# Mutations in a minibinder against methylated-DNA--[protein]-cysteine S-methyltransferase

The target is methylated-DNA--[protein]-cysteine S-methyltransferase from Chloroflexota.

Target sequence: MMRILLPNEERLAEAVPFQAPPAAISQLSEDLRRFLEGEPITFTLDLLALESCSPFQQSVLVAESRVPRGCVTTYGKIAAHLGAPLAARAVGGALARNPFPIIIPCHRAIRSDRHLGGFRGGLAMKRQLLALEGVPISNDGRVLVERLHYA

Starting binder sequence: MSEEEKAEKLLKKYRKEAEKVVKKHQKKVKKAGGGDKKAKRKYMQAMGLADMINESDDPKEAKKLLKKAEKL

Folding the sequences together gives this model.
Amino acid sequence: MMRILLPNEERLAEAVPFQAPPAAISQLSEDLRRFLEGEPITFTLDLLALESCSPFQQSVLVAESRVPRGCVTTYGKIAAHLGAPLAARAVGGALARNPFPIIIPCHRAIRSDRHLGGFRGGLAMKRQLLALEGVPISNDGRVLVERLHYA
Amino acid sequence: MSEEEKAEKLLKKYRKEAEKVVKKHQKKVKKAGGGDKKAKRKYMQAMGLADMINESDDPKEAKKLLKKAEKL
């Protein structure tokens, strides 16, 4: 049970557009709860107001949304994937400002040295989300995976 | 003019210049109809550098980033 994640459930609901059907909002809330209980939920982007984000941030968020559960990527790998290898710092900033955490899994992006980097909900929560997804992390905070997504 | 006012004025200038670089590359992508992968990469790079300039509170850093964007 991810005790630290309960407030995130309410913040994520605020990111959905006002005109979304009530049943779709209710299903999203249930999917978030099931995800936090450990179920391998796949979220769609259909309800997200991505057009309110800058074009660069949209590109970053879409690329990050494709990182599977149990995988991680780095800010630099995302930047290179988008054709902007000099923009890794800008990728990190865009993910730090992600208005849709969990649905767009910004916790799955880490530093090139395999340390966690930042997370909107704090590093303890980022570590817990990765652990929930079966991603091994050393005691000093390095992610212990062999392959990076977008490598 | 105070040092703070000078810095703010420079940051505004560099952000406007960065926006012009982004628009230049956006037009190149549009002219190619989306089929020029090199133009798309330069446009993405320009947008990333412009976002960094917009977030910077240091005119020296912002100027260095702008020079990188202008070399695209």
């Amino acid at each position: 049970m991810m005790r630290i994640l309960l407030p995130n459930e309410e913040r994520l609901a605020e990111a959905v557009p006002f005109q979304a059907p009530p049943a779709a909002i209710s299903q999203l809330s249930e999917d978030l709860r099931r995800f936090l209980e450990g179920e391998p939920i796949t979220f769609t982007l259909d309800l997200l107001a991505l057009e309110s984000c800058s074009p660069f941030q949209q590109s970053v968020l879409v690329a990050e949304s494709r990182v599977p559960r149990g995988c991680v990527t780095t800010y630099g790998k995302i930047a290179a994937h988008l054709g902007a290898p000099l923009a890794a710092r800008a990728v990190g900033g865009a993910l730090a400002r992600n208005p849709f955490p969990i649905i767009i899994p910004c916790h799955r992006a880490i530093r090139s040295d395999r340390h966690l980097g930042g997370f909107r909900g704090g590093l303890a929560m980022k570590r817990q989300l990765l652990a929930l997804e079966g991603v091994p992390i050393s005691n000093d905070g390095r992610v212990l995976v062999e392959r990076l997504h977008y490598a | 003019m105070s040092e703070e006012e000078k810095a703010e004025k420079l940051l505004k200038k560099y952000r406007k210049e960065a926006e012009k670089v982004v628009k230049k590359h956006q037009k190149k992508v549009k002219k190619a109809g989306g089929g020029d992968k090199k133009a798309k990469r330069k446009y993405m790079q320009a947008m990333g550098l412009a976002d960094m300039i917009n977030e910077s509170d240091d005119p020296k850093e912002a100027k260095k980033l702008l020079k990188k964007a202008e070399k695209l």

All structures described here, and all gains, losses and neutral effects, are computed rather than measured.

## M47Y+D51E+E61D

Introducing M47Y+D51E+E61D into the starting binder greatly increases its predicted affinity. The starting design has no reliable placement on the target, whereas this candidate adopts a defined one. On binder helix 2, Y47 rests against target S54, P55 and F56, and E51 forms a salt bridge with target R97. On helix 3, D61 pairs with target R89. An aromatic ring plausibly suits the proline and phenylalanine surface, and the altered acid lengths may fit the arginines better, but no mutation can be credited individually. The candidate becomes the template, the design on which further mutations are made.

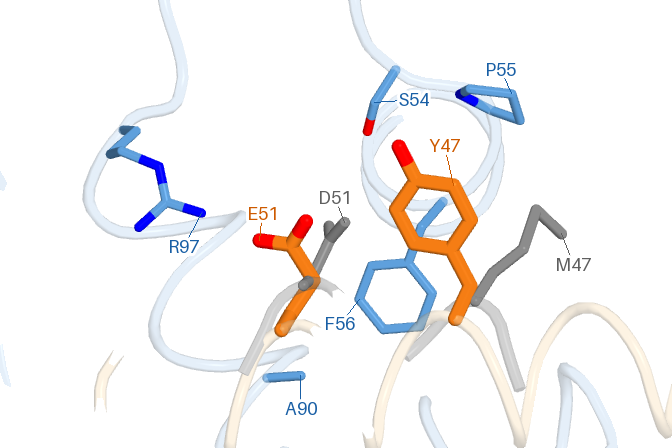
M47Y+D51E with target S54, P55, F56, A90 and R97, showing old side chains in gray, new ones in orange and target residues in blue. Throughout, dashed lines are the polar contacts of just the one model drawn; the description keeps to bonds found in a majority of the models.

## E55V

If the template is given E55V, it will likely bind the target far worse. Binder E55, on helix 2, joins E51 in pairing with target R97. Valine has no charge to offer and is less favorable in a helix, either of which may explain why the binder loses its defined placement. The template keeps E55.

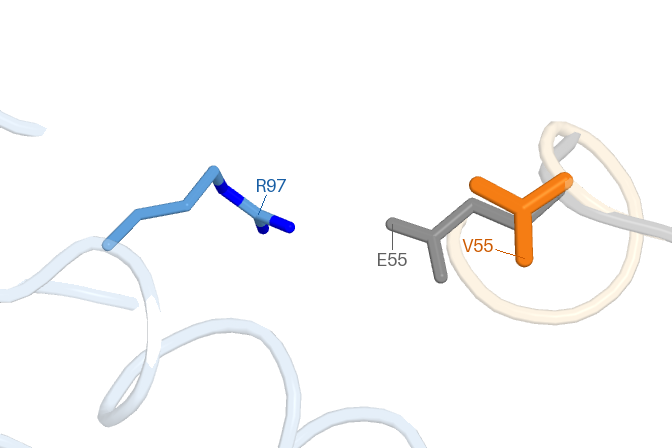
E55V laid onto the template's pose, with target R97.

## L49F

The predicted outcome of L49F for engagement of the target is a large loss. Binder L49, on helix 2, makes a hydrophobic contact with L86 in a target loop. With phenylalanine, no dependable complex emerges. Both side chains are nonpolar, so the larger, rigid ring probably fits this spot poorly. L49 is retained.

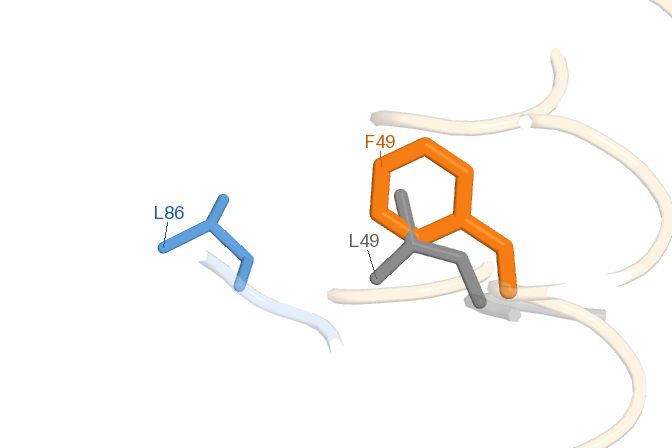
L49F with target L86.

## Y47R+E51R

For this binder, Y47R+E51R is predicted to hinder binding severely. In the template, Y47 covers target S54, P55 and F56 while E51 pairs with target R97; the candidate cannot be placed with confidence. Losing the ring and putting a positive charge near R97 are both plausible causes, which this pair does not separate. Neither mutation is kept.

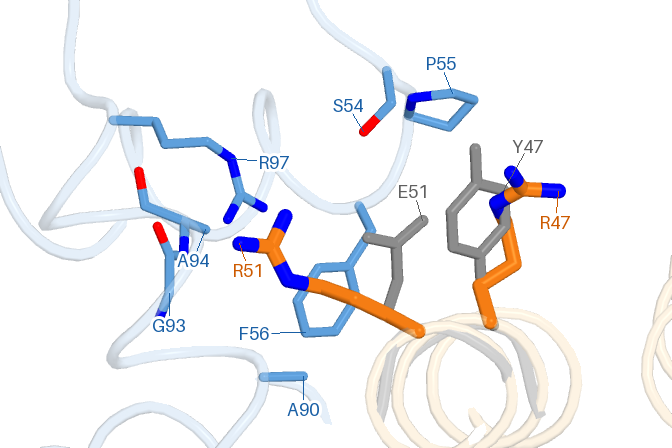
Y47R+E51R laid onto the template's pose, with target S54, P55, F56, A90, G93, A94 and R97.

## A39L

Introducing A39L increases the binder's predicted affinity. Neither alanine nor leucine at this helix 2 position makes a persistent contact with the target, so the contacts do not explain the gain. An effect on the binder's own packing is possible. A39L is carried into the template.

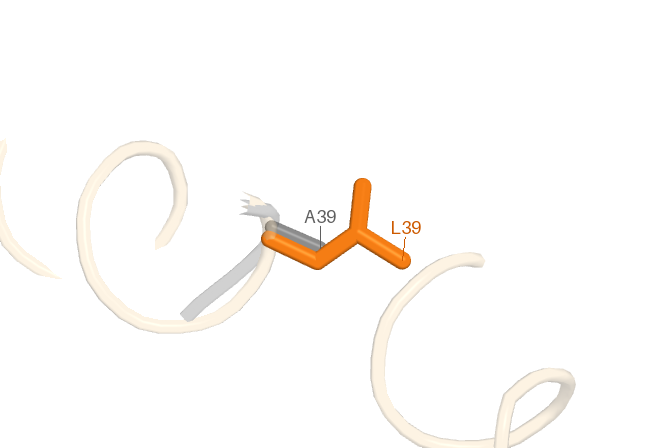
A39L, with no target residue near enough to be drawn.

## Q45Y+M52F

Given Q45Y+M52F, the binder will likely bind far more weakly. On helix 2, binder Q45 lies against target A84 and L86 and hydrogen-bonds to the L86 backbone, while binder M52 contacts target A87, R89 and A90. The candidate has no well-defined binding mode. Bulky rings may follow this surface less well than flexible side chains, although either mutation could be responsible. The template is unchanged.

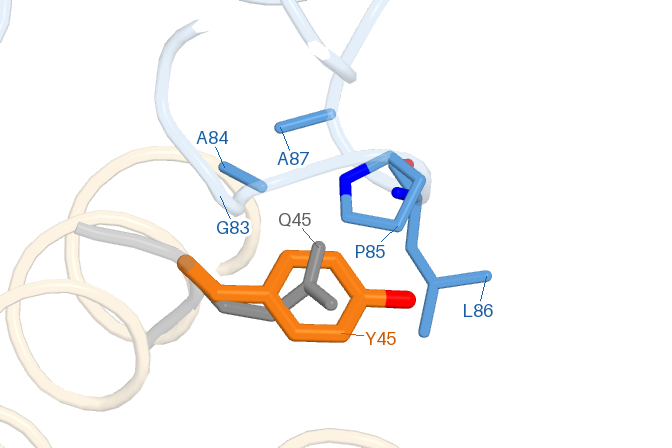
Q45Y laid onto the template's pose, with target G83, A84, P85, L86 and A87.

## K37E

The computed outcome of K37E for target engagement is essentially no change. This helix 2 position has no lasting contact with the target as lysine or as glutamate, which probably explains why it tolerates a charge reversal. The mutation is not carried forward.

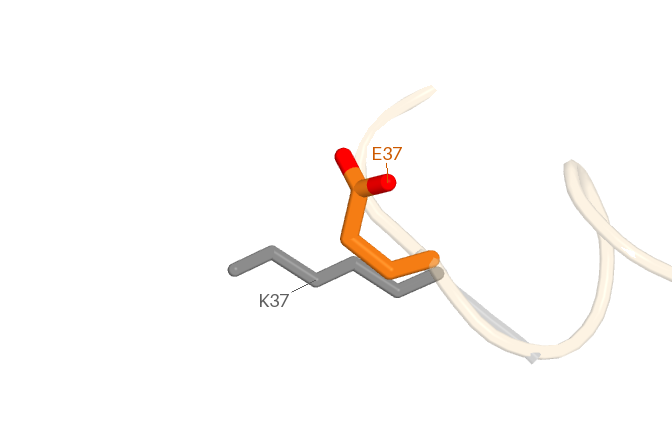
K37E, with no target residue near enough to be drawn.

## Q45L+L65T

For this binder, Q45L+L65T is expected to hinder binding greatly. Leucine cannot reproduce the side-chain hydrogen bond from binder Q45 to the target L86 backbone. On helix 3, binder L65 only grazes target R89, but a small polar threonine might disturb packing within the binder. The candidate's placement becomes uncertain, and the loss cannot be assigned to one mutation. Both are discarded.

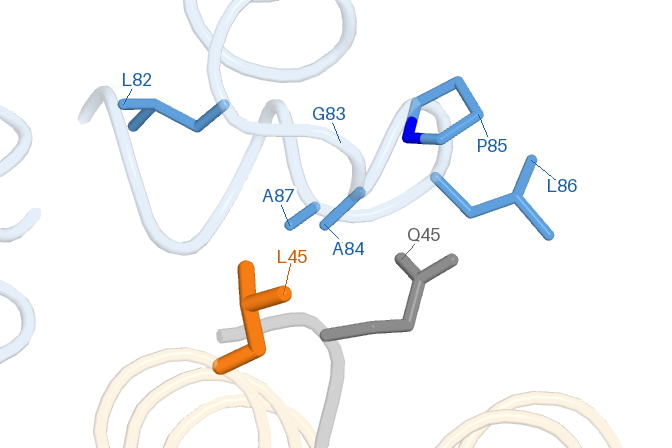
Q45L with target L82, G83, A84, P85, L86 and A87.

## R41M

Introducing R41M sharply decreases predicted affinity. Binder R41, on helix 2, lies against G83 in the target loop, and with methionine no reliable complex forms in the model. Glycine leaves the polar backbone accessible, which may suit arginine better than a long nonpolar side chain. The template keeps R41.

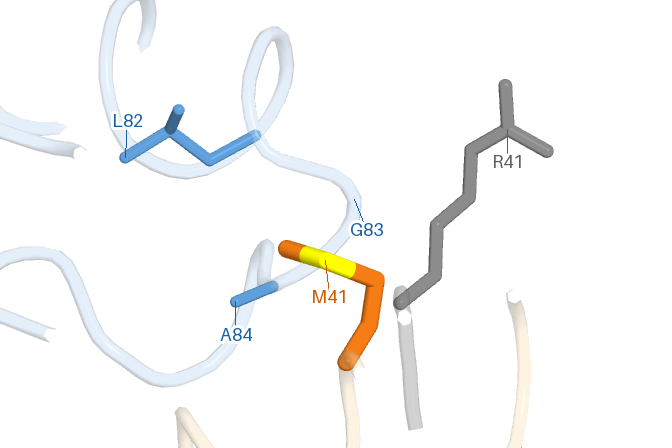
R41M with target L82, G83 and A84.

## R41T

If the binder is given R41T, it will likely bind much worse. The template's contact with target G83 again gives way to an undefined placement. Since neither a long nonpolar residue nor a short polar one substitutes, this position may depend on arginine's combination of reach and charge. R41 stays.

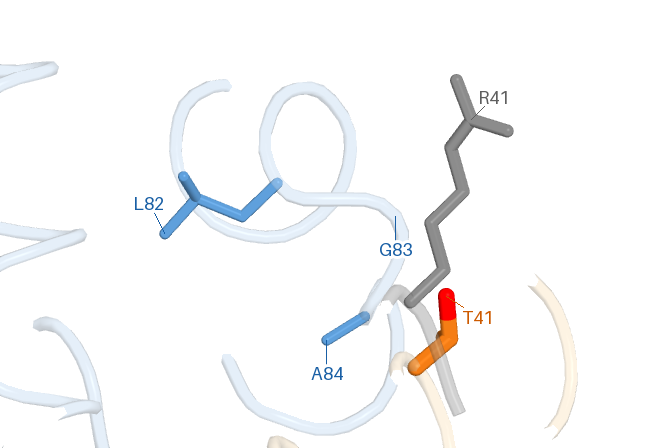
R41T with target L82, G83 and A84.

## L65M

The modelled outcome of L65M for target engagement is a loss. Leucine and methionine at this helix 3 position both make only marginal contact with target R89, so the contacts offer no explanation. The more flexible methionine may support the helix packing less well. The template retains L65.

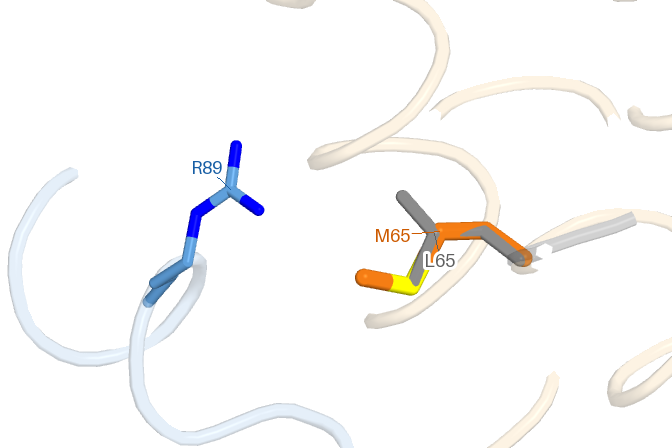
L65M with target R89.

## Y47R+M52E

For this binder, Y47R+M52E strongly hinders predicted binding. Binder E52 keeps methionine's contacts with target A87, R89 and A90 and adds one with L86. It also hydrogen-bonds to the backbone of target A88, R89 and A90 and forms a salt bridge with R89. The binder shifts, bringing its E51 against target F56 and its E55 against target R89 and A90.

However, binder R47 keeps none of tyrosine's contacts with target S54, P55 and F56. Binder M44 also leaves target P55 and F56, and binder R41 leaves target G83. The new polar interactions apparently cannot offset this lost packing, and the candidate is set aside.

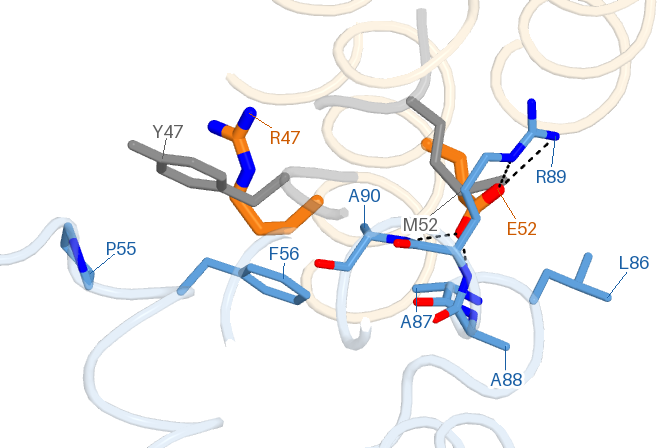
Y47R+M52E with target P55, F56, L86, A87, A88, R89 and A90.

## D61G

Introducing D61G greatly decreases computed affinity. Glycine removes the carboxylate that links binder helix 3 to target R89, and the binder no longer settles into a clear position. The missing salt bridge is a likely cause, though glycine may also loosen the helix. D61 is retained.

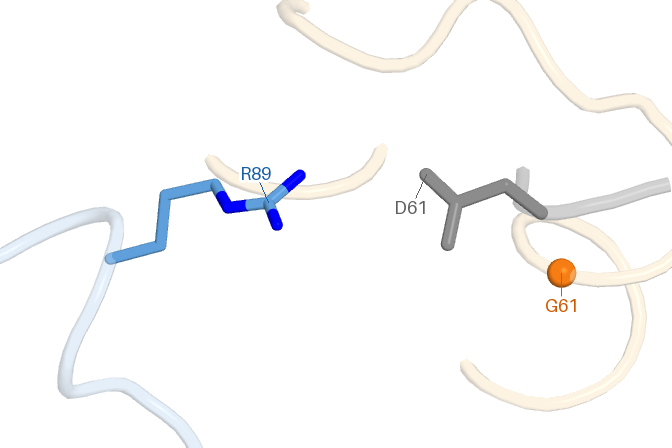
D61G with target R89.

## Y47R

Given Y47R alone, the binder will likely bind far worse. Without the tyrosine against target S54, P55 and F56, its placement is unreliable, suggesting that a flexible, charged side chain cannot replace the ring on this largely nonpolar patch. Because Y47R suffices for a large loss, the earlier pairs containing it say little about E51R or M52E individually. The template keeps Y47.

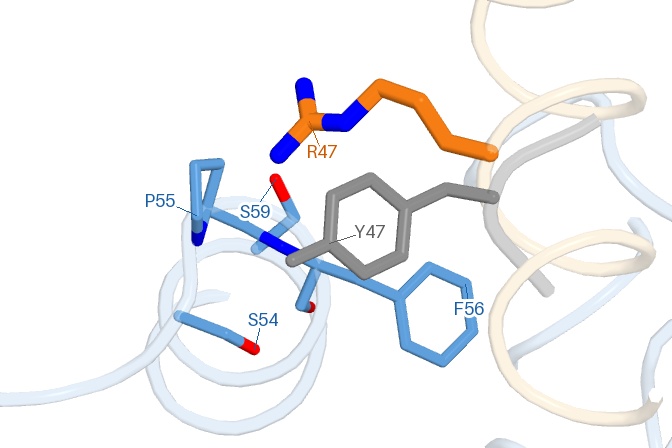
Y47R with target S54, P55, F56 and S59.

## E55D+L65I

The predicted outcome of E55D+L65I for target engagement is an improvement. Binder D55 preserves the salt bridge with target R97, and binder I65, like leucine, only brushes target R89. The unchanged contacts do not account for the gain. A shorter acid may lose less freedom on pairing, or isoleucine may fit the binder better, but neither effect is isolated. Both mutations enter the template.

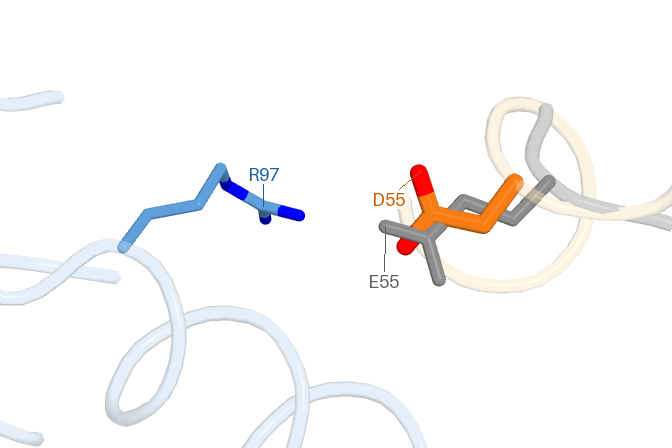
E55D with target R97.

## E51L

For this binder, E51L is predicted to hinder binding severely. Leucine cannot form the salt bridge from binder E51 to target R97, and the complex becomes ill-defined even though binder D55 remains. This suggests that the neighboring acid is not enough to hold this part of the interface. E51 is kept.

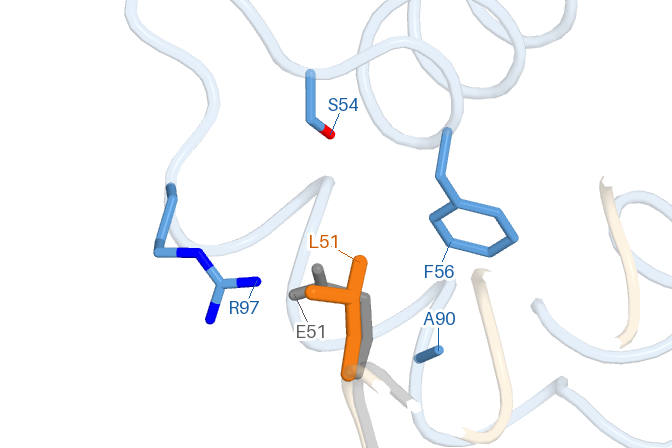
E51L laid onto the template's pose, with target S54, F56, A90 and R97.

## Q45Y+Y47E

Introducing Q45Y+Y47E causes a large decrease in predicted affinity. The binder gives up both the glutamine that bonds to the target L86 backbone and the ring that covers target S54, P55 and F56, and no convincing placement remains. Glutamate may suit that patch as poorly as arginine appears to, but Q45Y could also contribute. The template is unchanged.

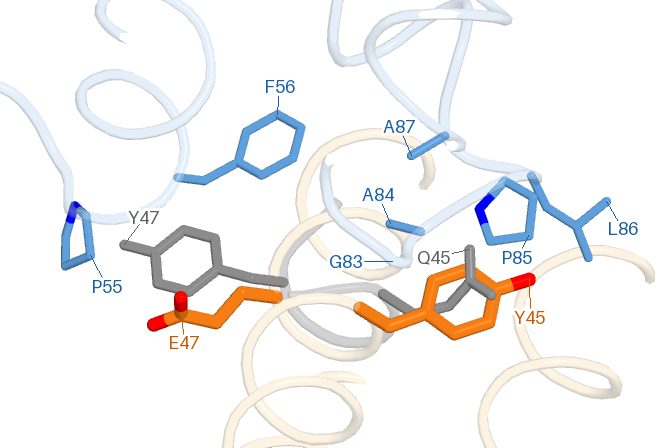
Q45Y+Y47E with target P55, F56, G83, A84, P85, L86 and A87.

## Y43M+Y47F+E51Y

If the binder is given Y43M+Y47F+E51Y, it will likely bind much more weakly. On helix 2, M43 loses tyrosine's faint contact with target P55, and F47 retains target P55 and F56 but not S54. Binder Y51 exchanges the salt bridge with target R97 for packing against F56, A90 and A94. Binder M44 meanwhile leaves target P55 and meets S59 and L82. Loss of the salt bridge would be consistent with E51L, although the three mutations are not separated. None is carried forward.

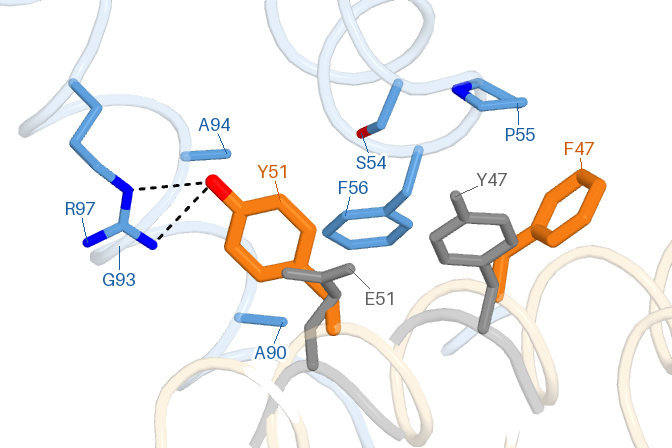
Y47F+E51Y with target S54, P55, F56, A90, G93, A94 and R97.

## A39L+M47Y+D51E+E55D+E61D+L65I

The best design overall is the template obtained with E55D+L65I, which also carries M47Y+D51E+E61D and A39L. It has a confidently modelled interface and is predicted to bind far better than the starting design.

Final binder sequence: MSEEEKAEKLLKKYRKEAEKVVKKHQKKVKKAGGGDKKLKRKYMQAYGLAEMINDSDDPKDAKKILKKAEKL

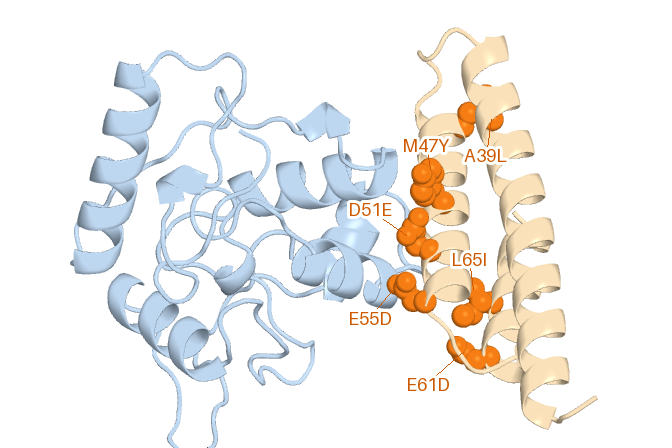
The whole final complex, with the target in pale blue, the binder in pale orange and side chains that differ from the start as orange spheres.

The predictions favor a binder that lays helix 2 across the target's nonpolar patches and meets its arginines with acids. Binder E51 and D55 pair with target R97, and binder D61 reaches target R89 from helix 3. Target P55 and F56 appear to prefer an aromatic residue at binder position 47, with tyrosine the best supported and M44 alongside. Along the target stretch from G83 to A90, the favored binder residues are a long, basic R41, a hydrogen-bonding Q45, an aliphatic L49 and a flexible M52, although positions 45 and 52 are varied only in combinations. Binder L39 and I65 accompany predicted gains with little or no target contact.

The predictions disfavor removing the acids at binder positions 51, 55 and 61, placing a charge at 47, enlarging L49 to phenylalanine, or replacing R41 with methionine or threonine. In these candidates, new contacts do not improve predicted binding when they come at the expense of packing against target P55 and F56 or of the salt bridge between binder E51 and target R97.